User: The target is a PH domain-containing protein from Winogradskyella.

Target sequence: MYYVLTETQSFEIASEDLPEKMEWLEALEASRKVGDRWRMPNLPELELMYVLHQKAIGNFKNDTYLSSEGVNKYTNKSKSFISGTIYGSHSTKRPVPKEWVRLVRNI

Starting nanobody, numbered sequentially: QVQLQESGGGLVQPGGSLRLSCAASGSISNFGIMGWYRQPPGKQREWVATIFKSGSTRYADSVKGRFAISRDNAKNTVYLQMNDLKPEDTAVYYCNAFQRGRFSWGQGTQVTVSS

Backbone model:
Amino acid sequence: MYYVLTETQSFEIASEDLPEKMEWLEALEASRKVGDRWRMPNLPELELMYVLHQKAIGNFKNDTYLSSEGVNKYTNKSKSFISGTIYGSHSTKRPVPKEWVRLVRNI
Amino acid sequence: QVQLQESGGGLVQPGGSLRLSCAASGSISNFGIMGWYRQPPGKQREWVATIFKSGSTRYADSVKGRFAISRDNAKNTVYLQMNDLKPEDTAVYYCNAFQRGRFSWGQGTQVTVSS
Repeated sequence: MYYVLTETQSFEIASEDLPEKMEWLEALEASRKVGDRWRMPNLPELELMYVLHQKAIGNFKNDTYLSSEGVNKYTNKSKSFISGTIYGSHSTKRPVPKEWVRLVRNI
Repeated sequence: QVQLQESGGGLVQPGGSLRLSCAASGSISNFGIMGWYRQPPGKQREWVATIFKSGSTRYADSVKGRFAISRDNAKNTVYLQMNDLKPEDTAVYYCNAFQRGRFSWGQGTQVTVSS
């Protein structure tokens, strides 16, 4: 596992992604069921995780990762770990993308 | 540091049933995610089923309605009940568990579905 400690953020990163890509609403529901305070990362946390990935730290894939942040119940935010771009995607209109999840938790 | 051991595999005819077990060396009450995966001959490992600490379950489309995952915290064991088995279910079946930010994997048990 990996620990992030900055002046403004403190969180633990799971050593591996969930074993399968998920749609955003599926990922939110699954993350709530893990327990032990594990959750999906918000965008600021994903930004720091992307910095780790650029340094080859964290065992991230060159693919897209889901955040917990939604614009509304139909639109979520995710981040490309290839380019660093933040995308908005529909969470309920097909085709709904399946993307990776890396769990985090507060210290 | 969890050790997982699968058992219950074997040779079975199409339409038959098997129950796989995955015994953990420690308490499973803190495992957030436990799951079953399979590796068919000459193919990549694929997801089969997941059970969460909450008791909720998820299944791959190819096994939904035929397989059932369950857990017994007192026995530190996860089960996969496999019904209506088909030749395409032939694979080495692995269990895994998520604890403290990492997945641990078992060694696997062979399931062969053949006439």

Model: All structures and binding changes here are computed predictions rather than measurements.

User: Would G32→S/I33→L/S56→T make the binder better?

Model: Probably not; it looks far worse. In the starting binder, CDR1's G32 grazes target K33 and V34, its neighbor I33 rests against V34, and CDR2's S56 meets target K33. The mutant has no reliable pose, so the cause is unclear.

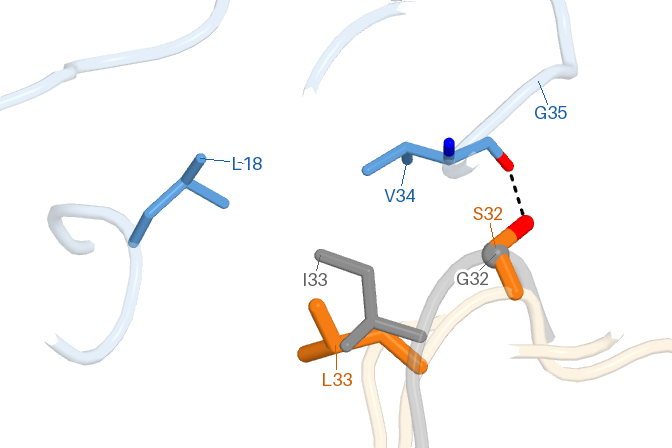
Binder I33→L and G32→S near target L18, V34 and G35, with old side chains gray, new ones orange and target residues blue. These views use one predicted model apiece and draw its polar contacts as dashes; some don't hold up in repeat predictions, and the text doesn't count them.

User: Does G32→F/F52→I/R100→I weaken or strengthen binding?

Model: It is predicted to weaken it greatly, leaving no dependable pose. CDR2's F52 lies against target helix residues A30, K33 and V34, which isoleucine may cover less well than a flat ring. CDR3's R100 only skims target M1, E12 and W38.

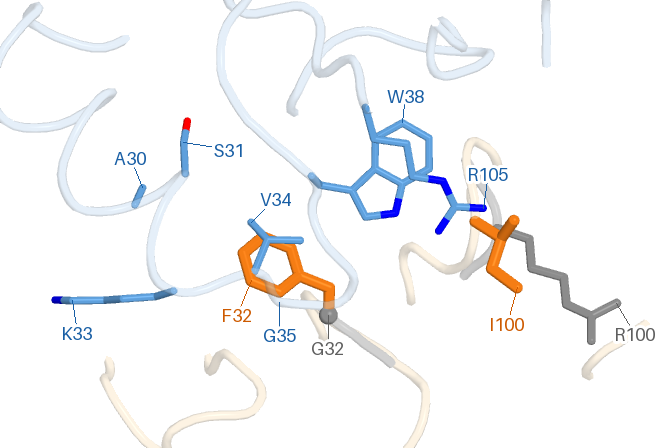
R100→I and G32→F overlaid on the earlier pose, near target V34, W38 and R105.

User: How would G32→M/R100→P/G101→N fare against the working design?

Model: Likely far worse, with its placement uncertain. CDR3's G101 hydrogen-bonds through its backbone to target S15. Replacing flexible glycine and putting proline beside it could distort that loop, though G32 changes too.

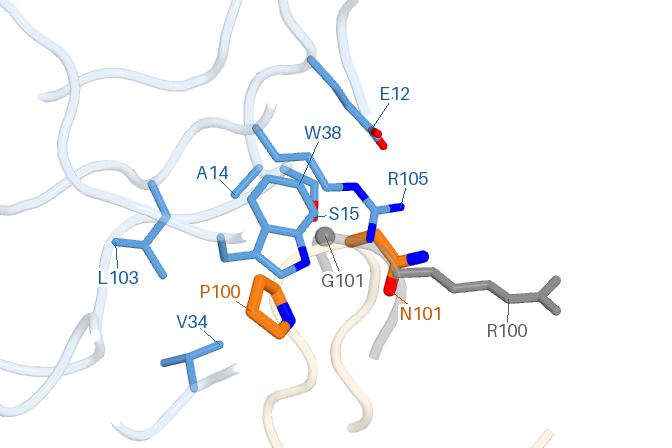
G101→N and R100→P near target E12, A14, S15 and W38.

User: Would F52→L/K53→W be a step backward?

Model: Yes, predicted binding worsens sharply, and no convincing complex emerges. The binder loses F52's ring at the helix, while bulky tryptophan replaces a CDR2 lysine that just brushes target K33 and V34. Either could be responsible.

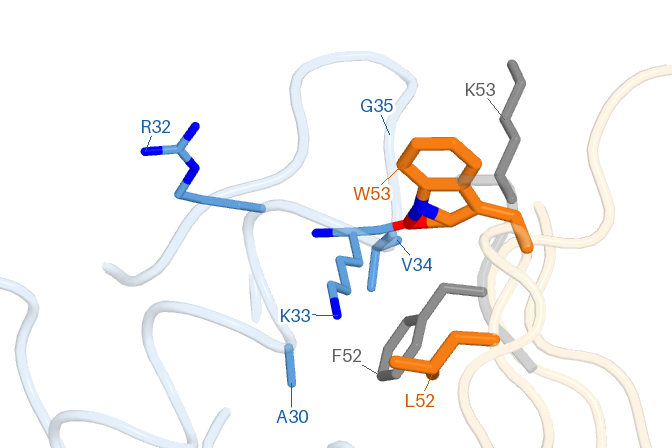
K53→W and F52→L near target A30, K33 and V34.

User: Would N30→S/K53→R/R102→V improve the binder?

Model: Probably, yes, and this becomes the working design. CDR1 position 30 makes no lasting contact either way. R53 extends lysine's light contact to target G35 and D36, while CDR3's V102, like the arginine, skims M1 and S15.

Elsewhere, binder F103 gains a backbone hydrogen bond to S15 and framework W105 gains one to E16, while G101 loses one to S15 but keeps its backbone pairing. A better-seated CDR3 may explain the gain, though no single mutation can be credited.

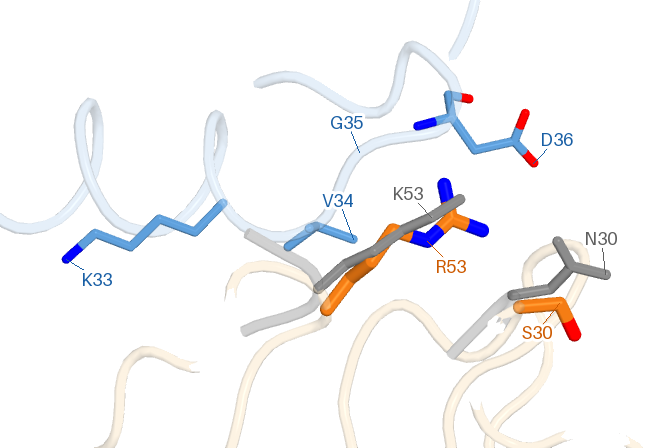
K53→R and N30→S, with target K33, V34, G35 and D36.

User: Does F52→V/R58→M strengthen or weaken binding?

Model: It weakens it greatly in the prediction, with no settled pose. CDR2's R58 forms salt bridges with target E20 and E26 and leans on M22. Neutral methionine cannot pair those charges, and valine offers the helix less surface than F52.

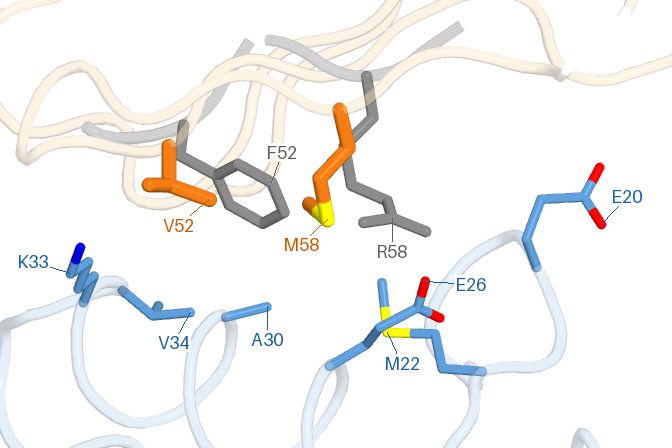
R58→M and F52→V near target E20, E26, A30 and V34.

User: Were the binder to carry I33→L/R58→K, how would it fare?

Model: Likely better, so both mutations join the working design. K58 keeps the E20 and E26 salt bridges but gives up M22. Binder L33 trades isoleucine's packing against V34 for light contact with target L18, P19 and V34. These contacts don't clearly explain the gain.

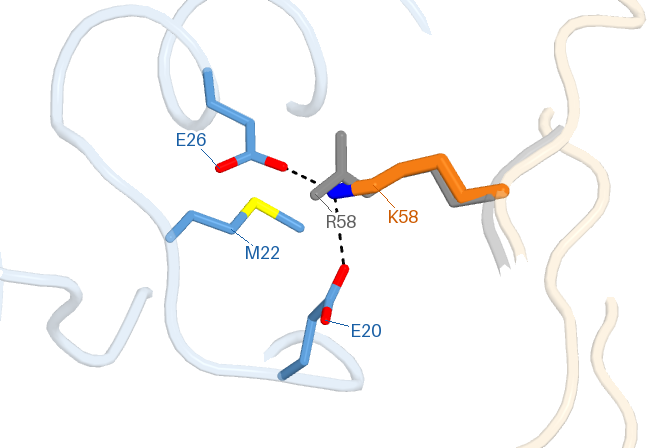
R58→K beside target E20, M22 and E26.

User: Would R53→F/V102→K set the binder back?

Model: Yes, it is predicted to bind far worse, without a trustworthy pose. R53 now sits against target V34, near acidic D36, which may suit arginine better than a ring. Position 102, on the fringe by M1 and S15, also regains a positive charge.

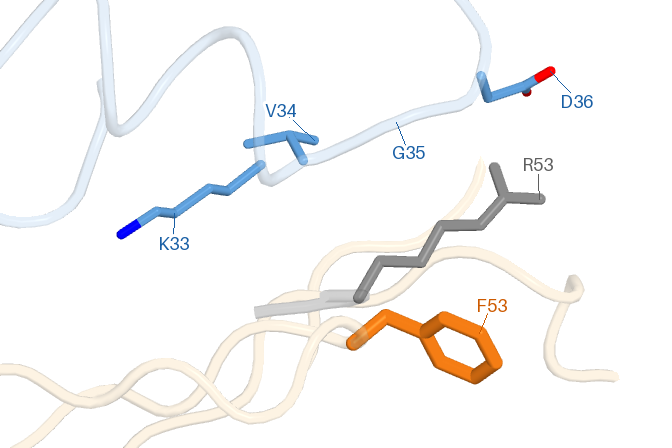
R53→F near target K33, V34 and D36.

User: Would G32→L/S56→R/G101→E make it better?

Model: Probably not; it looks far worse and cannot be placed with confidence. Arginine at 56 could repel target K33, which serine touches, and glutamate at 101 might disturb the S15 backbone pairing.

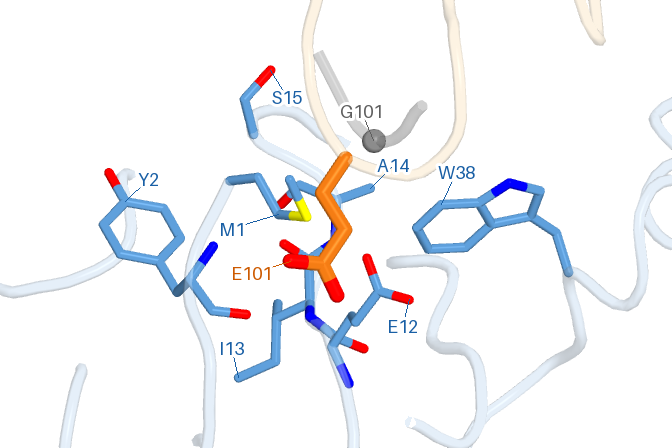
G101→E overlaid on the earlier pose, near target E12, A14 and S15.

User: Does R53→K/F103→L weaken or strengthen binding?

Model: The model has it weakening greatly. K53 swaps V34 contact for a salt bridge with target D36. CDR3's L103 still meets E16 and adds P19, but loses the backbone hydrogen bond to S15.

Binder Y37 gains a hydrogen bond to E20, and F98 reaches target L18 and L103. However, the K58–E20 salt bridge, W105–E16 hydrogen bond and W47–P19 contact disappear. Those losses along the target loop seem to outweigh the gains.

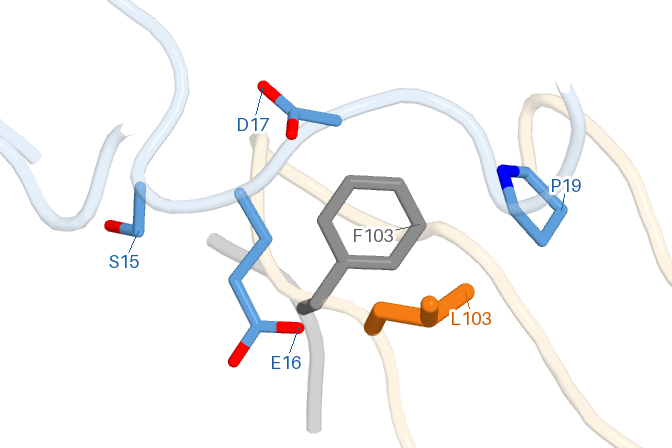
F103→L beside target S15, E16 and P19.

User: How would F52→G/K58→A/F103→L compare with the working design?

Model: Likely far worse, with no reliable arrangement. It removes the ring against the helix, the charge facing E20 and E26, and the ring against E16, so their separate costs are unknown.

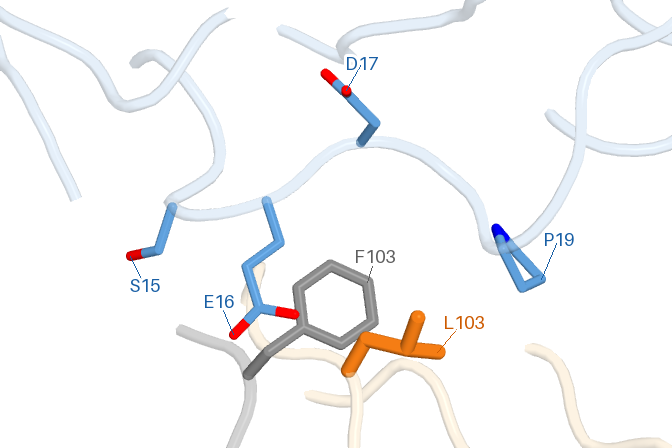
F103→L near target S15, E16, D17 and P19.

User: Would G32→Y/F52→W/S54→Q be a step backward?

Model: Yes, a large one in the prediction. Y32 goes beyond glycine's faint contact, meeting target V34, D36 and W38 and hydrogen-bonding to D36. W52 keeps the helix contacts and adds a hydrogen bond to A30's backbone, while binder F98 reaches target L103.

CDR2's Q54 still bonds to target K33's backbone, but loses serine's backbone pairing and snug fit there. The contacts hardly explain so large a drop; the bigger side chains may strain the loops.

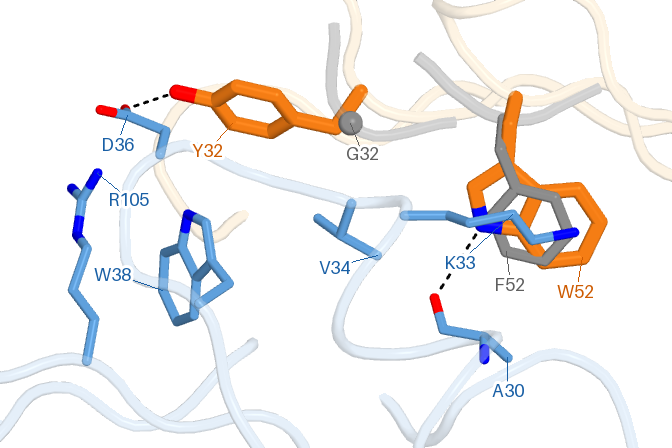
F52→W and G32→Y near target A30, K33, V34, D36 and W38.

User: Would F98→I/G101→R improve things?

Model: Probably not; it looks far worse, and its pose is unresolved. CDR3's F98 nestles against target A14, V34 and W38. Isoleucine may underfill that hydrophobic patch, while arginine could upset the backbone pairing with S15.

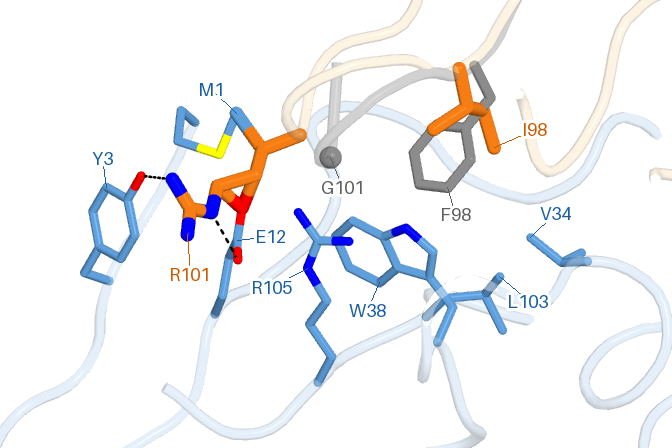
G101→R and F98→I near target E12, V34 and W38.

User: Does G32→D/F52→W/F98→P strengthen or weaken binding?

Model: Predicted binding weakens greatly, and no credible pose remains. Proline removes F98's ring and constrains the backbone, while aspartate brings charge near target V34. W52 kept its helix contacts in an earlier mutant, so it may not be what unsettles the pose.

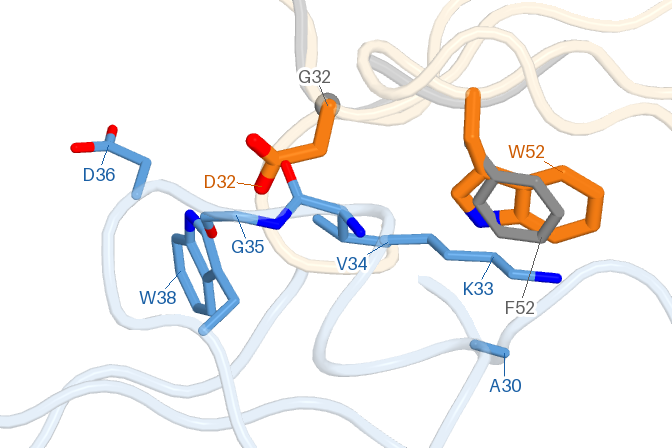
F52→W and G32→D overlaid on the earlier pose, near target A30, V34 and D36.

User: Were the binder to carry S30→N/K58→R, how would it fare?

Model: Likely on par, so the working design keeps S30 and K58. Position 30 stays clear of the target, and R58 retains both salt bridges while regaining M22. Either positive residue seems to serve, hinting that I33→L supplied the earlier gain, though it is never tested alone.

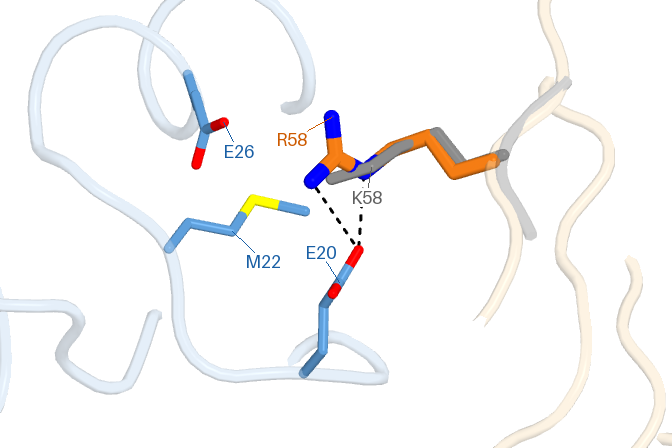
K58→R beside target E20, M22 and E26.

User: Would F98→R/F103→Y be a step backward?

Model: Yes, binding is expected to worsen sharply, with no firm pose. Arginine puts charge where F98 meets hydrophobic A14, V34 and W38. Tyrosine keeps the ring that lies against E16, so it seems the milder change, but their effects cannot be separated.

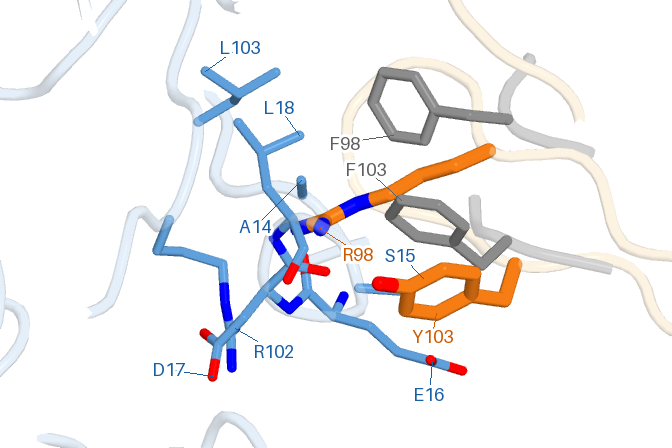
F98→R and F103→Y overlaid on the earlier pose, near target A14, S15 and E16.

User: Would G32→A/F52→Y/G101→Q make the binder better?

Model: Probably not; it looks far worse and lacks a dependable pose. Even a methyl at 32 or a hydroxyl at 52 might crowd the helix around V34, or glutamine might disrupt G101's pairing with S15.

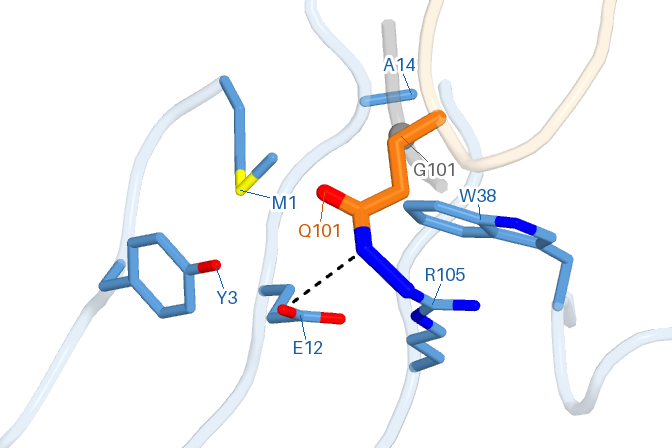
G101→Q near target E12, A14 and W38.

User: Which design is best overall?

Model: The working design, carrying N30→S/I33→L/K53→R/R58→K/R102→V. It is predicted to bind far better than the start, with a confidently modelled interface.

Its sequence: QVQLQESGGGLVQPGGSLRLSCAASGSISSFGLMGWYRQPPGKQREWVATIFRSGSTKYADSVKGRFAISRDNAKNTVYLQMNDLKPEDTAVYYCNAFQRGVFSWGQGTQVTVSS

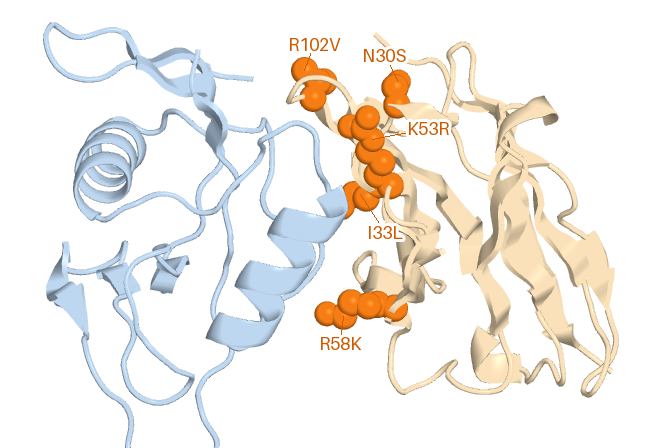
The whole final complex, with the target pale blue, the binder pale orange and side chains differing from the start as orange spheres.

User: What does this target want from a binder?

Model: The predictions favor phenylalanine at binder position 52, against target A30, K33 and V34, and at 98, against A14, V34 and W38. Position 58 suits lysine or arginine, facing E20 and E26. Small serines at 54 and 56 fit beside target K33, with R53 against V34.

Along the target loop, the favored design pairs the backbones of G101 and F103 with S15, sets F103 and W105 against E16, and rests W47 on P19 and E20. L33 and V102 come with predicted improvements despite making only light contact.

The predictions argue against replacing G32, F52, F98, G101 or F103, or removing the charge at 58. Every such mutant looks far worse, although each carries several mutations, so no single rule is isolated. Extra contacts from bulkier residues do not by themselves bring better predicted binding.